The target is a PadR family transcriptional regulator from Eubacteriales, possibly a single domain of it, and the binder is a 92-residue miniprotein.

Target sequence: MKLPMRFRILTLIAKKDTLSDVDIFEALKSEYGTEGQYRKSEIIMHLHSLRAAGLLEDCAVSLNEKGDLQESFKLTDFGRSRLNLLPRDWRDKIGVSGGRLTA

Starting binder: NPIYDIFIYNIKTKEIKKVRMKLPELGIRAEGDKLFDKNGNEIDVKKILKKLKVPAKKVKIKGVKKQDKGTLKVKMIVDGKEYTLYFREVSQ

In silico complex, binder last:
Amino acid sequence: MKLPMRFRILTLIAKKDTLSDVDIFEALKSEYGTEGQYRKSEIIMHLHSLRAAGLLEDCAVSLNEKGDLQESFKLTDFGRSRLNLLPRDWRDKIGVSGGRLTA
Amino acid sequence: NPIYDIFIYNIKTKEIKKVRMKLPELGIRAEGDKLFDKNGNEIDVKKILKKLKVPAKKVKIKGVKKQDKGTLKVKMIVDGKEYTLYFREVSQ
């Protein structure tokens, strides 16, 4: 099942602890690269919306070789708690279930 | 008026500072020490620099360029020192 892009962004950051807007853009290319919303400006807008909702926080800012700004984000405690709303297959992939190994 | 995250980068020291401000939507036009919104009204660059704790007597804007749809990159000289400002539009 393909997630809405903003939820996929949360899962990417959850697995890697912190990611920049550029890292996220590159990581989404294989899954979303043919979609009209696959643009740096849309991904940055999702990141800022997730921050405004209290799910992400800024952790760093840097520049690339072209002098372009890159912002890095990490999940808040609240954002990690919201991962429990993901479909079970995604929760298992990113390790949020706290899983028992009983099966 | 949109809310901007405004970053200033000192090219020599590599220091970055940030403020958040509500400003009229920015245009791409600049003349001398003046930056303009999309309607042609002047934006007070020295006020922005003061909030960024970069007090300024002389400002010269060297260029304005979109990095992407929501991010404006402004190269400038402030009292003989080279800086780049980034205005990044935020949701809300």

The site spans target strands bearing Val61, Leu63, Leu69 and several acidic residues, plus helices bearing Asp21, Lys40, Ile44, His48 and Arg51. All structures and outcomes here are computed predictions, not assay results. Each variant is built on the working design, the best so far, and its edits carry forward only if it improves on that design.

## Positions 9, 20 and 67

This variant puts phenylalanine in place of Tyr9, proline in place of Arg20 and threonine in place of Gln67. Tyr9 touches target Leu63, Arg20 lies near target Arg51, and Gln67 meets target Asp68 and Leu69, hydrogen-bonding to the latter's backbone. Should it bind worse than the starting design?

Result: Yes, it is predicted to bind worse, with no reliable pose. Proline may disturb its strand, but the three effects cannot be separated.

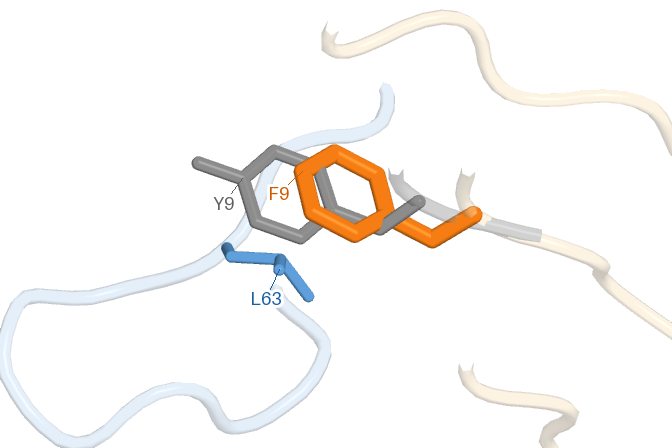
Phenylalanine (orange) in place of Tyr9 (gray), beside target Leu63 (blue). Here and below, any dashes link polar atoms that lie close in one sampled model; the description keeps to bonds found in a majority of the models.

## Leucine at 7

Phe7, on the binder's first strand, rests against target Val61, Leu69 and Glu71. Is predicted binding worse with leucine in place of Phe7?

Result: Yes, far worse. No dependable pose emerges. Leucine is hydrophobic too, but probably cannot cover the patch as a broad ring does.

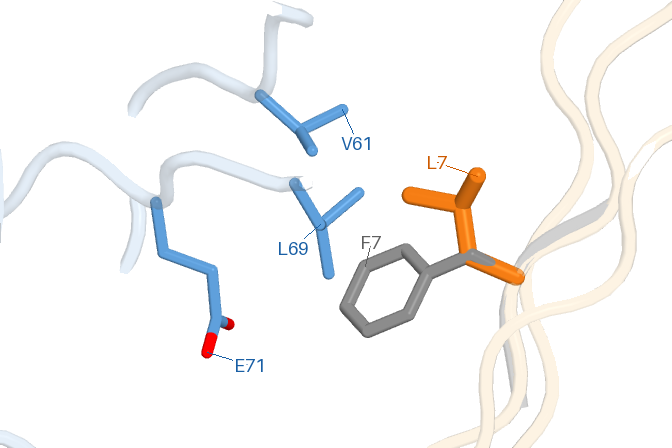
Leucine in place of Phe7, overlaid on the earlier pose with target Val61, Leu69 and Glu71.

## Leucine at 73

Lys73, on the sixth strand, forms a salt bridge with target Asp68 and a hydrogen bond to the backbone of target Lys66. Is leucine in place of Lys73 expected to be worse for binding the target?

Result: Yes, it is worse, and its placement is uncertain. The likely reason is that leucine's side chain can make neither polar link.

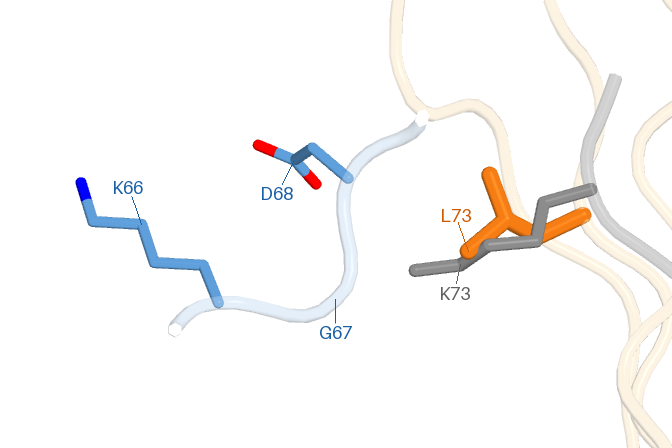
Leucine in place of Lys73, with target Lys66, Gly67 and Asp68.

## Methionine at 86

Tyr86, on the seventh strand, lies against target Leu63, Gly67, Asp68 and Leu69, and hydrogen-bonds to that glycine's backbone. Should methionine in place of Tyr86 weaken binding?

Result: Yes, predicted binding is far worse, with no convincing pose. A flexible chain is probably a poor substitute for the flat ring.

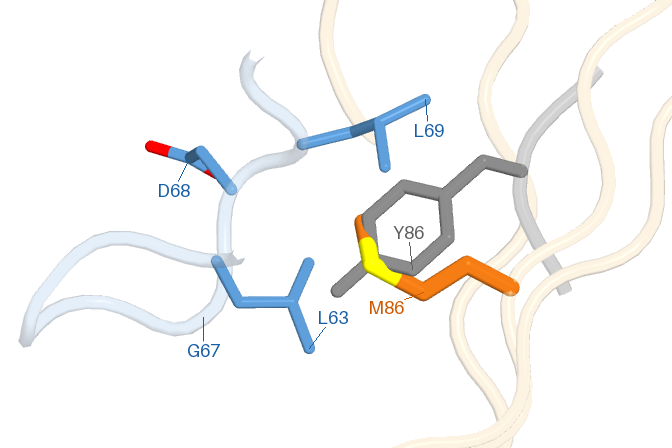
Methionine in place of Tyr86, with target Leu63, Gly67, Asp68 and Leu69.

## Isoleucine at 9

Tyr9 reaches from the first strand to target Leu63. Is modelled binding worse with isoleucine in place of Tyr9?

Result: Yes, worse. The binder cannot be placed with confidence, and the shorter, branched side chain may fall short of Leu63.

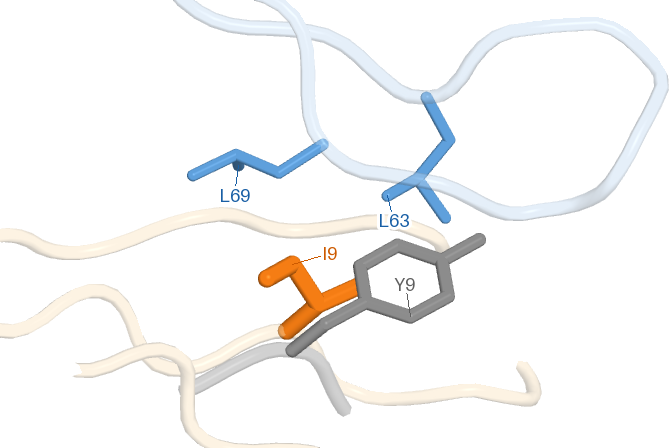
Isoleucine in place of Tyr9, with target Leu63 and Leu69.

## Methionine at 7

Methionine in place of Phe7 changes the side chain covering target Val61, Leu69 and Glu71. Is this variant predicted to be worse at binding the target?

Result: Yes, it is far worse, and has no trustworthy pose. As with leucine, hydrophobic character alone seems insufficient here.

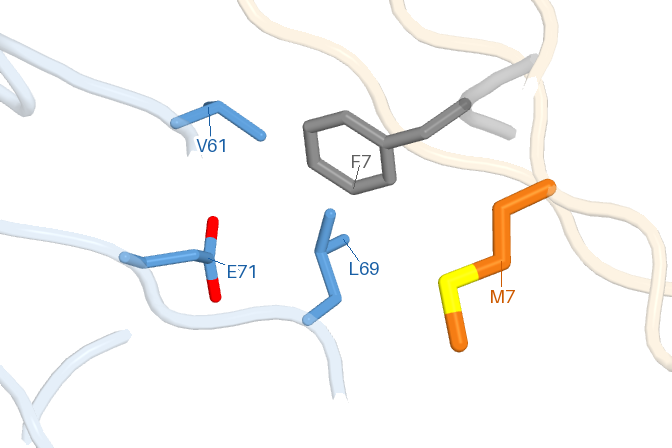
Methionine in place of Phe7, with target Val61, Leu69 and Glu71.

## Phenylalanine at 86

Phenylalanine in place of Tyr86 keeps the ring and removes the hydroxyl that bonds to target Gly67. Should it bind worse than the working design?

Result: No, it is predicted to bind better, and the edit is kept. The ring still touches target Leu63, Asp68 and Leu69, while binder Lys73 takes up a hydrogen bond to the Gly67 backbone. The ring appears to be the part that matters.

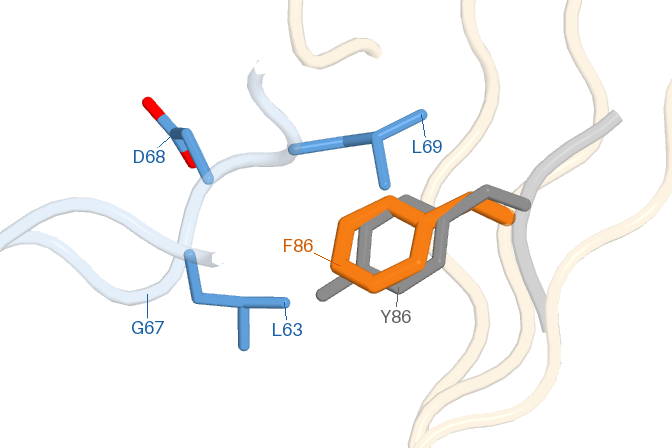
Phenylalanine in place of Tyr86, with target Leu63, Gly67, Asp68 and Leu69.

## Isoleucine at 90

Val90, in a binder loop, only grazes target His48 and Arg51. Is computed binding worse with isoleucine in place of Val90?

Result: No, the two are comparable, so valine stays. Isoleucine just brushes Arg51, apparently adding little in this setting.

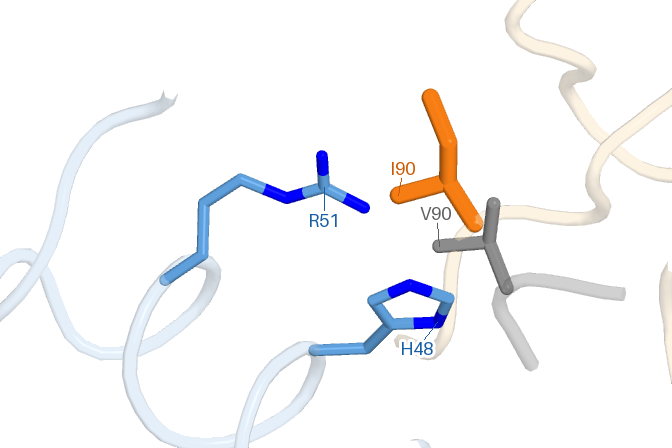
Isoleucine in place of Val90, with target His48 and Arg51.

## Positions 7, 67 and 90

This variant has tyrosine in place of Phe7, alanine in place of Gln67 and isoleucine in place of Val90. Phe7 and Gln67 both contact target Leu69, while Val90 skims target His48 and Arg51. Is it expected to be worse at binding the target?

Result: Yes, it is far worse, with no reliable pose. Isoleucine alone makes little difference, so suspicion falls on the added hydroxyl, the lost glutamine contacts, or both.

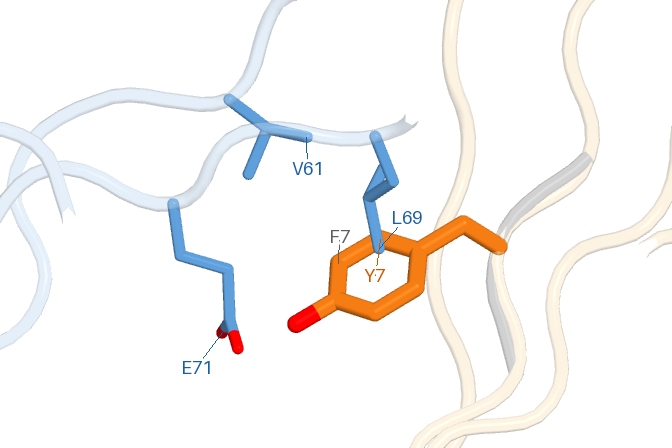
Tyrosine in place of Phe7, overlaid on the earlier pose with target Val61, Leu69 and Glu71.

## Aspartate at 69

Binder Lys69 sits in a loop against target Ser41. Should reversing its charge, with aspartate in place of Lys69, weaken binding?

Result: No, predicted binding improves, and the edit carries forward. Asp69 meets target Lys40 and Ile44, binder Asp68 gains a salt bridge to Lys40, and binder Arg88 settles against target Glu71. A more acidic loop probably suits Lys40 enough to offset having target Asp21 nearby.

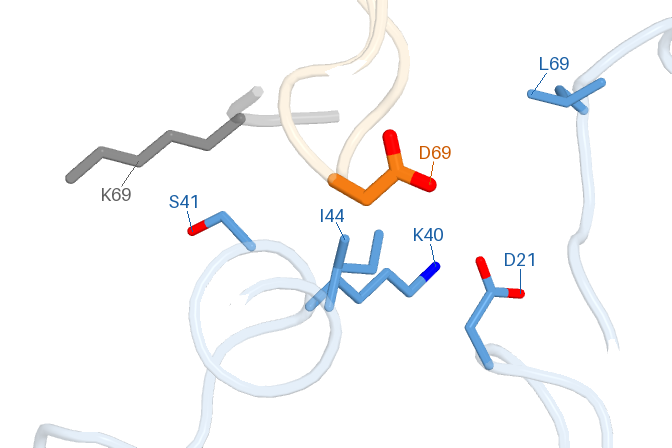
Aspartate in place of Lys69, with the old binder overlaid on the new pose near target Asp21, Lys40, Ser41 and Ile44.

## Phenylalanine at 67

Gln67, on the binder's fifth strand, touches target Asp68 and Leu69 and bonds to the Leu69 backbone. Is predicted binding worse with phenylalanine in place of Gln67?

Result: Yes, worse. The binder docks differently, with the ring on target Asp58, Cys59, Ala60 and Val61. Glutamine's hydrogen bond may help hold the original alignment.

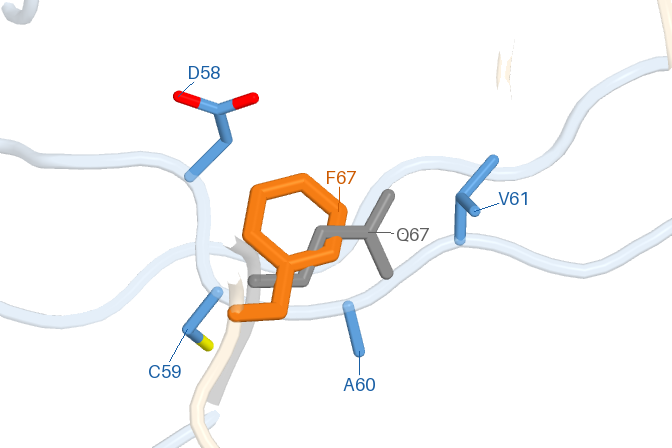
Phenylalanine in place of Gln67, with the old binder overlaid on the new pose near target Asp58, Cys59, Ala60 and Val61.

## Isoleucine at 90, with Asp69

In the working design, Val90 still makes only glancing contact with target His48 and Arg51. Is isoleucine in place of Val90 expected to be worse for binding the target?

Result: No, it is far better, and is kept. Ile90 presses against His48. Binder Arg20 gains a salt bridge to target Asp58, and binder Lys18 is no longer near Arg51. Meanwhile binder Asp5 loses its bridge to Arg51 and nears Asp58, and binder Arg88 leaves His48. Only Asp69 distinguishes this from the earlier single edit, so it may position the binder to use the extra carbon.

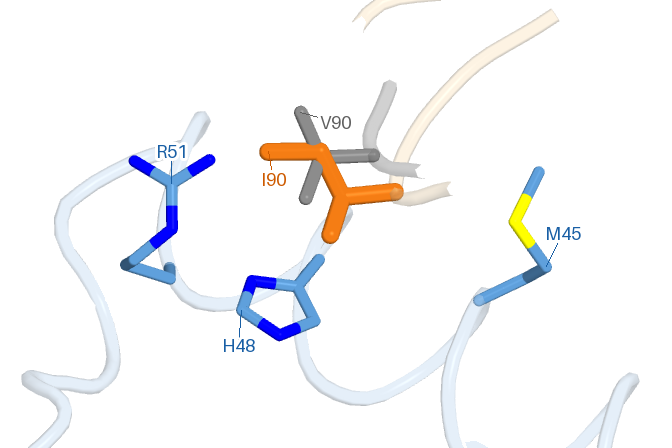
Isoleucine in place of Val90, with target Met45, His48 and Arg51.

## Positions 5, 20 and 89

Here the edits are asparagine in place of Asp5, methionine in place of Arg20 and glutamine in place of Glu89. Asp5 lies near target Asp58 and Glu71, Arg20 pairs with Asp58, and Glu89 grazes target Ile44 and Met45. Should this variant bind worse?

Result: No, it is predicted to bind better, and all three edits stay. Asn5 hydrogen-bonds to Glu71, Met20 brushes target Arg51, and Gln89 keeps the same faint contacts. Relief of charge repulsion may help, though this variant alone cannot assign credit.

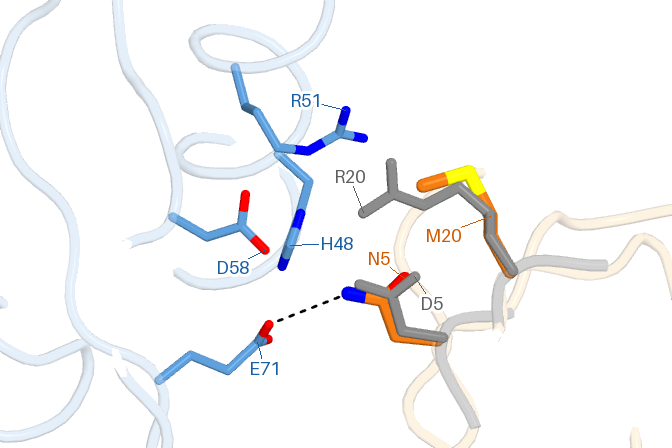
Asparagine in place of Asp5 and methionine in place of Arg20, with target His48, Arg51, Asp58 and Glu71.

## Leucine at 16

Ile16, on the second strand, leans on target Val61. Is modelled binding worse with leucine in place of Ile16?

Result: No, they are comparable, and isoleucine stays. Leucine also reaches Val61, suggesting that this contact tolerates either shape.

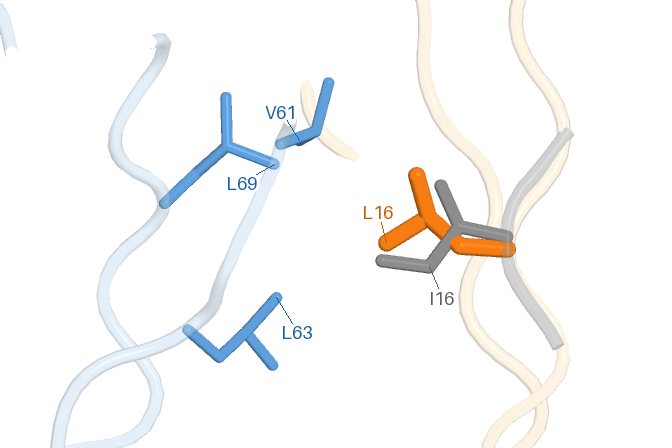
Leucine in place of Ile16, with target Val61, Leu63 and Leu69.

## Tyrosine at 86

Phe86 now rests on target Leu63 and Leu69. Is tyrosine in place of Phe86 predicted to be worse for binding the target?

Result: No, it is about equivalent, so phenylalanine remains. Tyrosine keeps both contacts and restores the bond to the target Gly67 backbone, which seems to bring no net benefit.

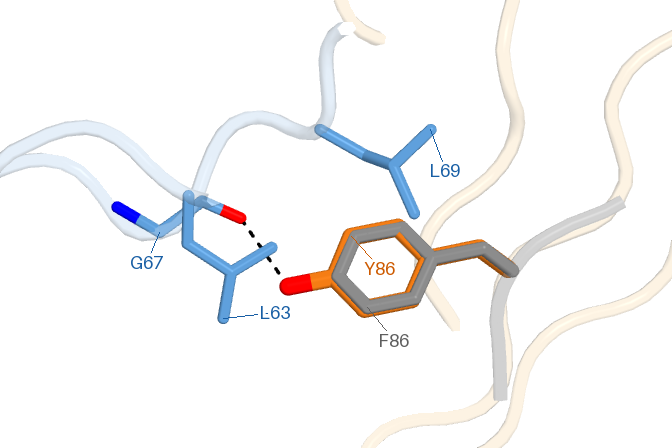
Tyrosine in place of Phe86, with target Leu63, Gly67 and Leu69.

## Aspartate at 5

Asn5, on the first strand, hydrogen-bonds to target Glu71. Should aspartate in place of Asn5 weaken binding?

Result: Yes, predicted binding is worse. Aspartate forms a salt bridge with target Arg51 but puts negative charge beside Glu71, and binder Lys18 comes near Arg51. Repulsion probably outweighs the bridge, which supports a role for Asn5 in the earlier three-edit gain.

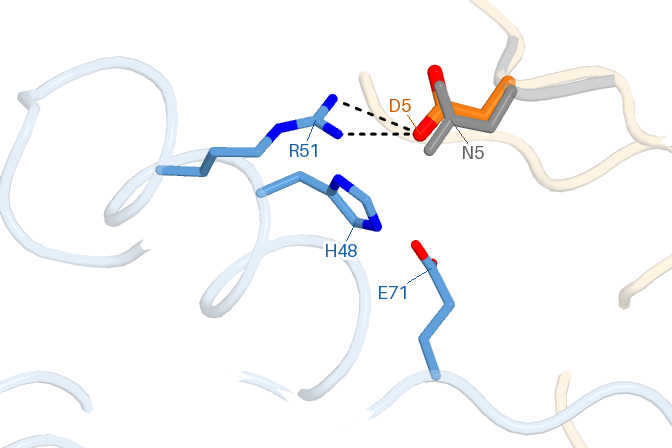
Aspartate in place of Asn5, with target His48, Arg51 and Glu71.

## Asparagine at 88

Arg88, on the seventh strand, forms salt bridges with target Asp21 and Glu71, touches target Ile44 and Leu69, and bonds to the Leu69 backbone. Is computed binding worse with asparagine in place of Arg88?

Result: Yes, far worse, and no dependable pose emerges. A short, neutral side chain presumably cannot link the two acids.

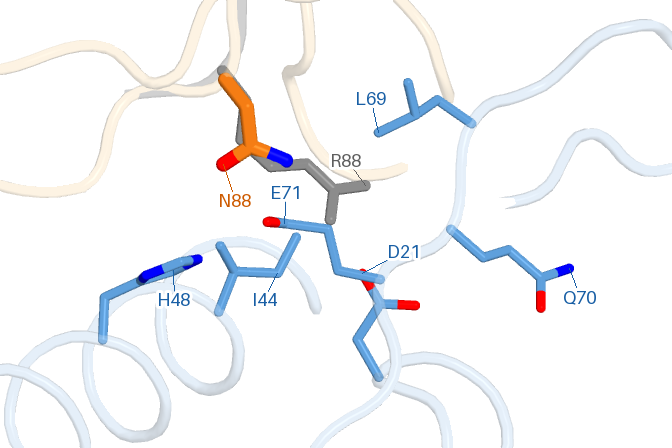
Asparagine in place of Arg88, overlaid on the earlier pose with target Asp21, Ile44, Leu69 and Glu71.

## Threonine at 88

Threonine in place of Arg88 puts a small, branched residue where arginine spans target Asp21 and Glu71. Is it expected to be worse at binding the target?

Result: Yes, it is worse. Threonine touches only target Ile44. Binder Lys18 pairs with Glu71, while binder Asn5 and Phe7 lose contact with it. That new bridge apparently cannot replace arginine's network.

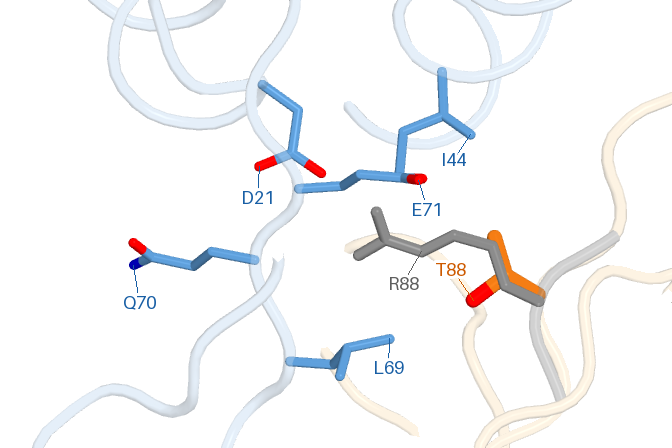
Threonine in place of Arg88, with target Asp21, Ile44, Leu69 and Glu71.

## Lysine at 7

Phe7 still covers target Val61, Leu69 and Glu71. Should lysine in place of Phe7 weaken binding?

Result: Yes, it is predicted to bind worse. Lysine lies along Val61 and Leu69 and forms a salt bridge with Glu71, against which binder Arg88 also packs. The charge pair probably repays only part of the ring's loss.

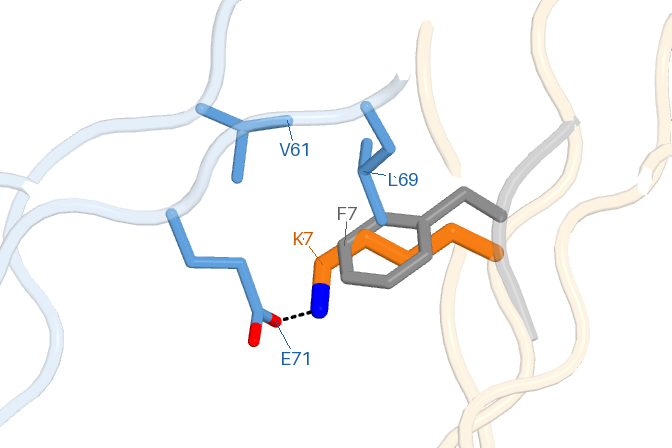
Lysine in place of Phe7, with target Val61, Leu69 and Glu71.

## What the predictions favor

The best design overall carries Asn5, Met20, Asp69, Phe86, Gln89 and Ile90. It is predicted to bind far better than the start, with a confidently modelled interface.

Final binder: NPIYNIFIYNIKTKEIKKVMMKLPELGIRAEGDKLFDKNGNEIDVKKILKKLKVPAKKVKIKGVKKQDDGTLKVKMIVDGKEYTLFFRQISQ

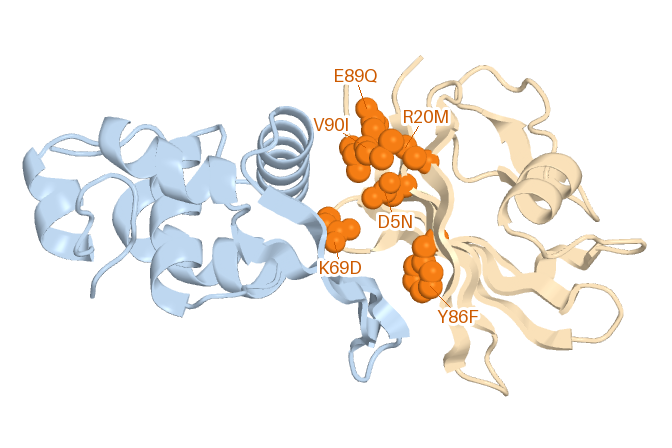
The final complex, with the target pale blue, the binder pale orange and side chains that differ from the start as orange spheres.

The predictions favor aromatic rings over the target's Val61, Leu63 and Leu69: phenylalanine at binder position 7, phenylalanine or tyrosine at 86, and tyrosine at 9. Position 16 accepts isoleucine or leucine. Isoleucine at 90 adds packing on target His48, but helps only in the design that already has Asp69.

Around that core, they favor polar residues matched to the target. Binder Arg88 links target Asp21 and Glu71, Lys73 pairs with target Asp68, and Gln67 bonds to the target backbone. Neutral Asn5 suits target Glu71, and an acidic binder loop at 68 and 69 suits target Lys40. The changes to avoid are replacing the rings with non-aromatic chains, shortening Arg88 to a neutral residue, making position 67 or 73 hydrophobic, and putting negative charge at position 5.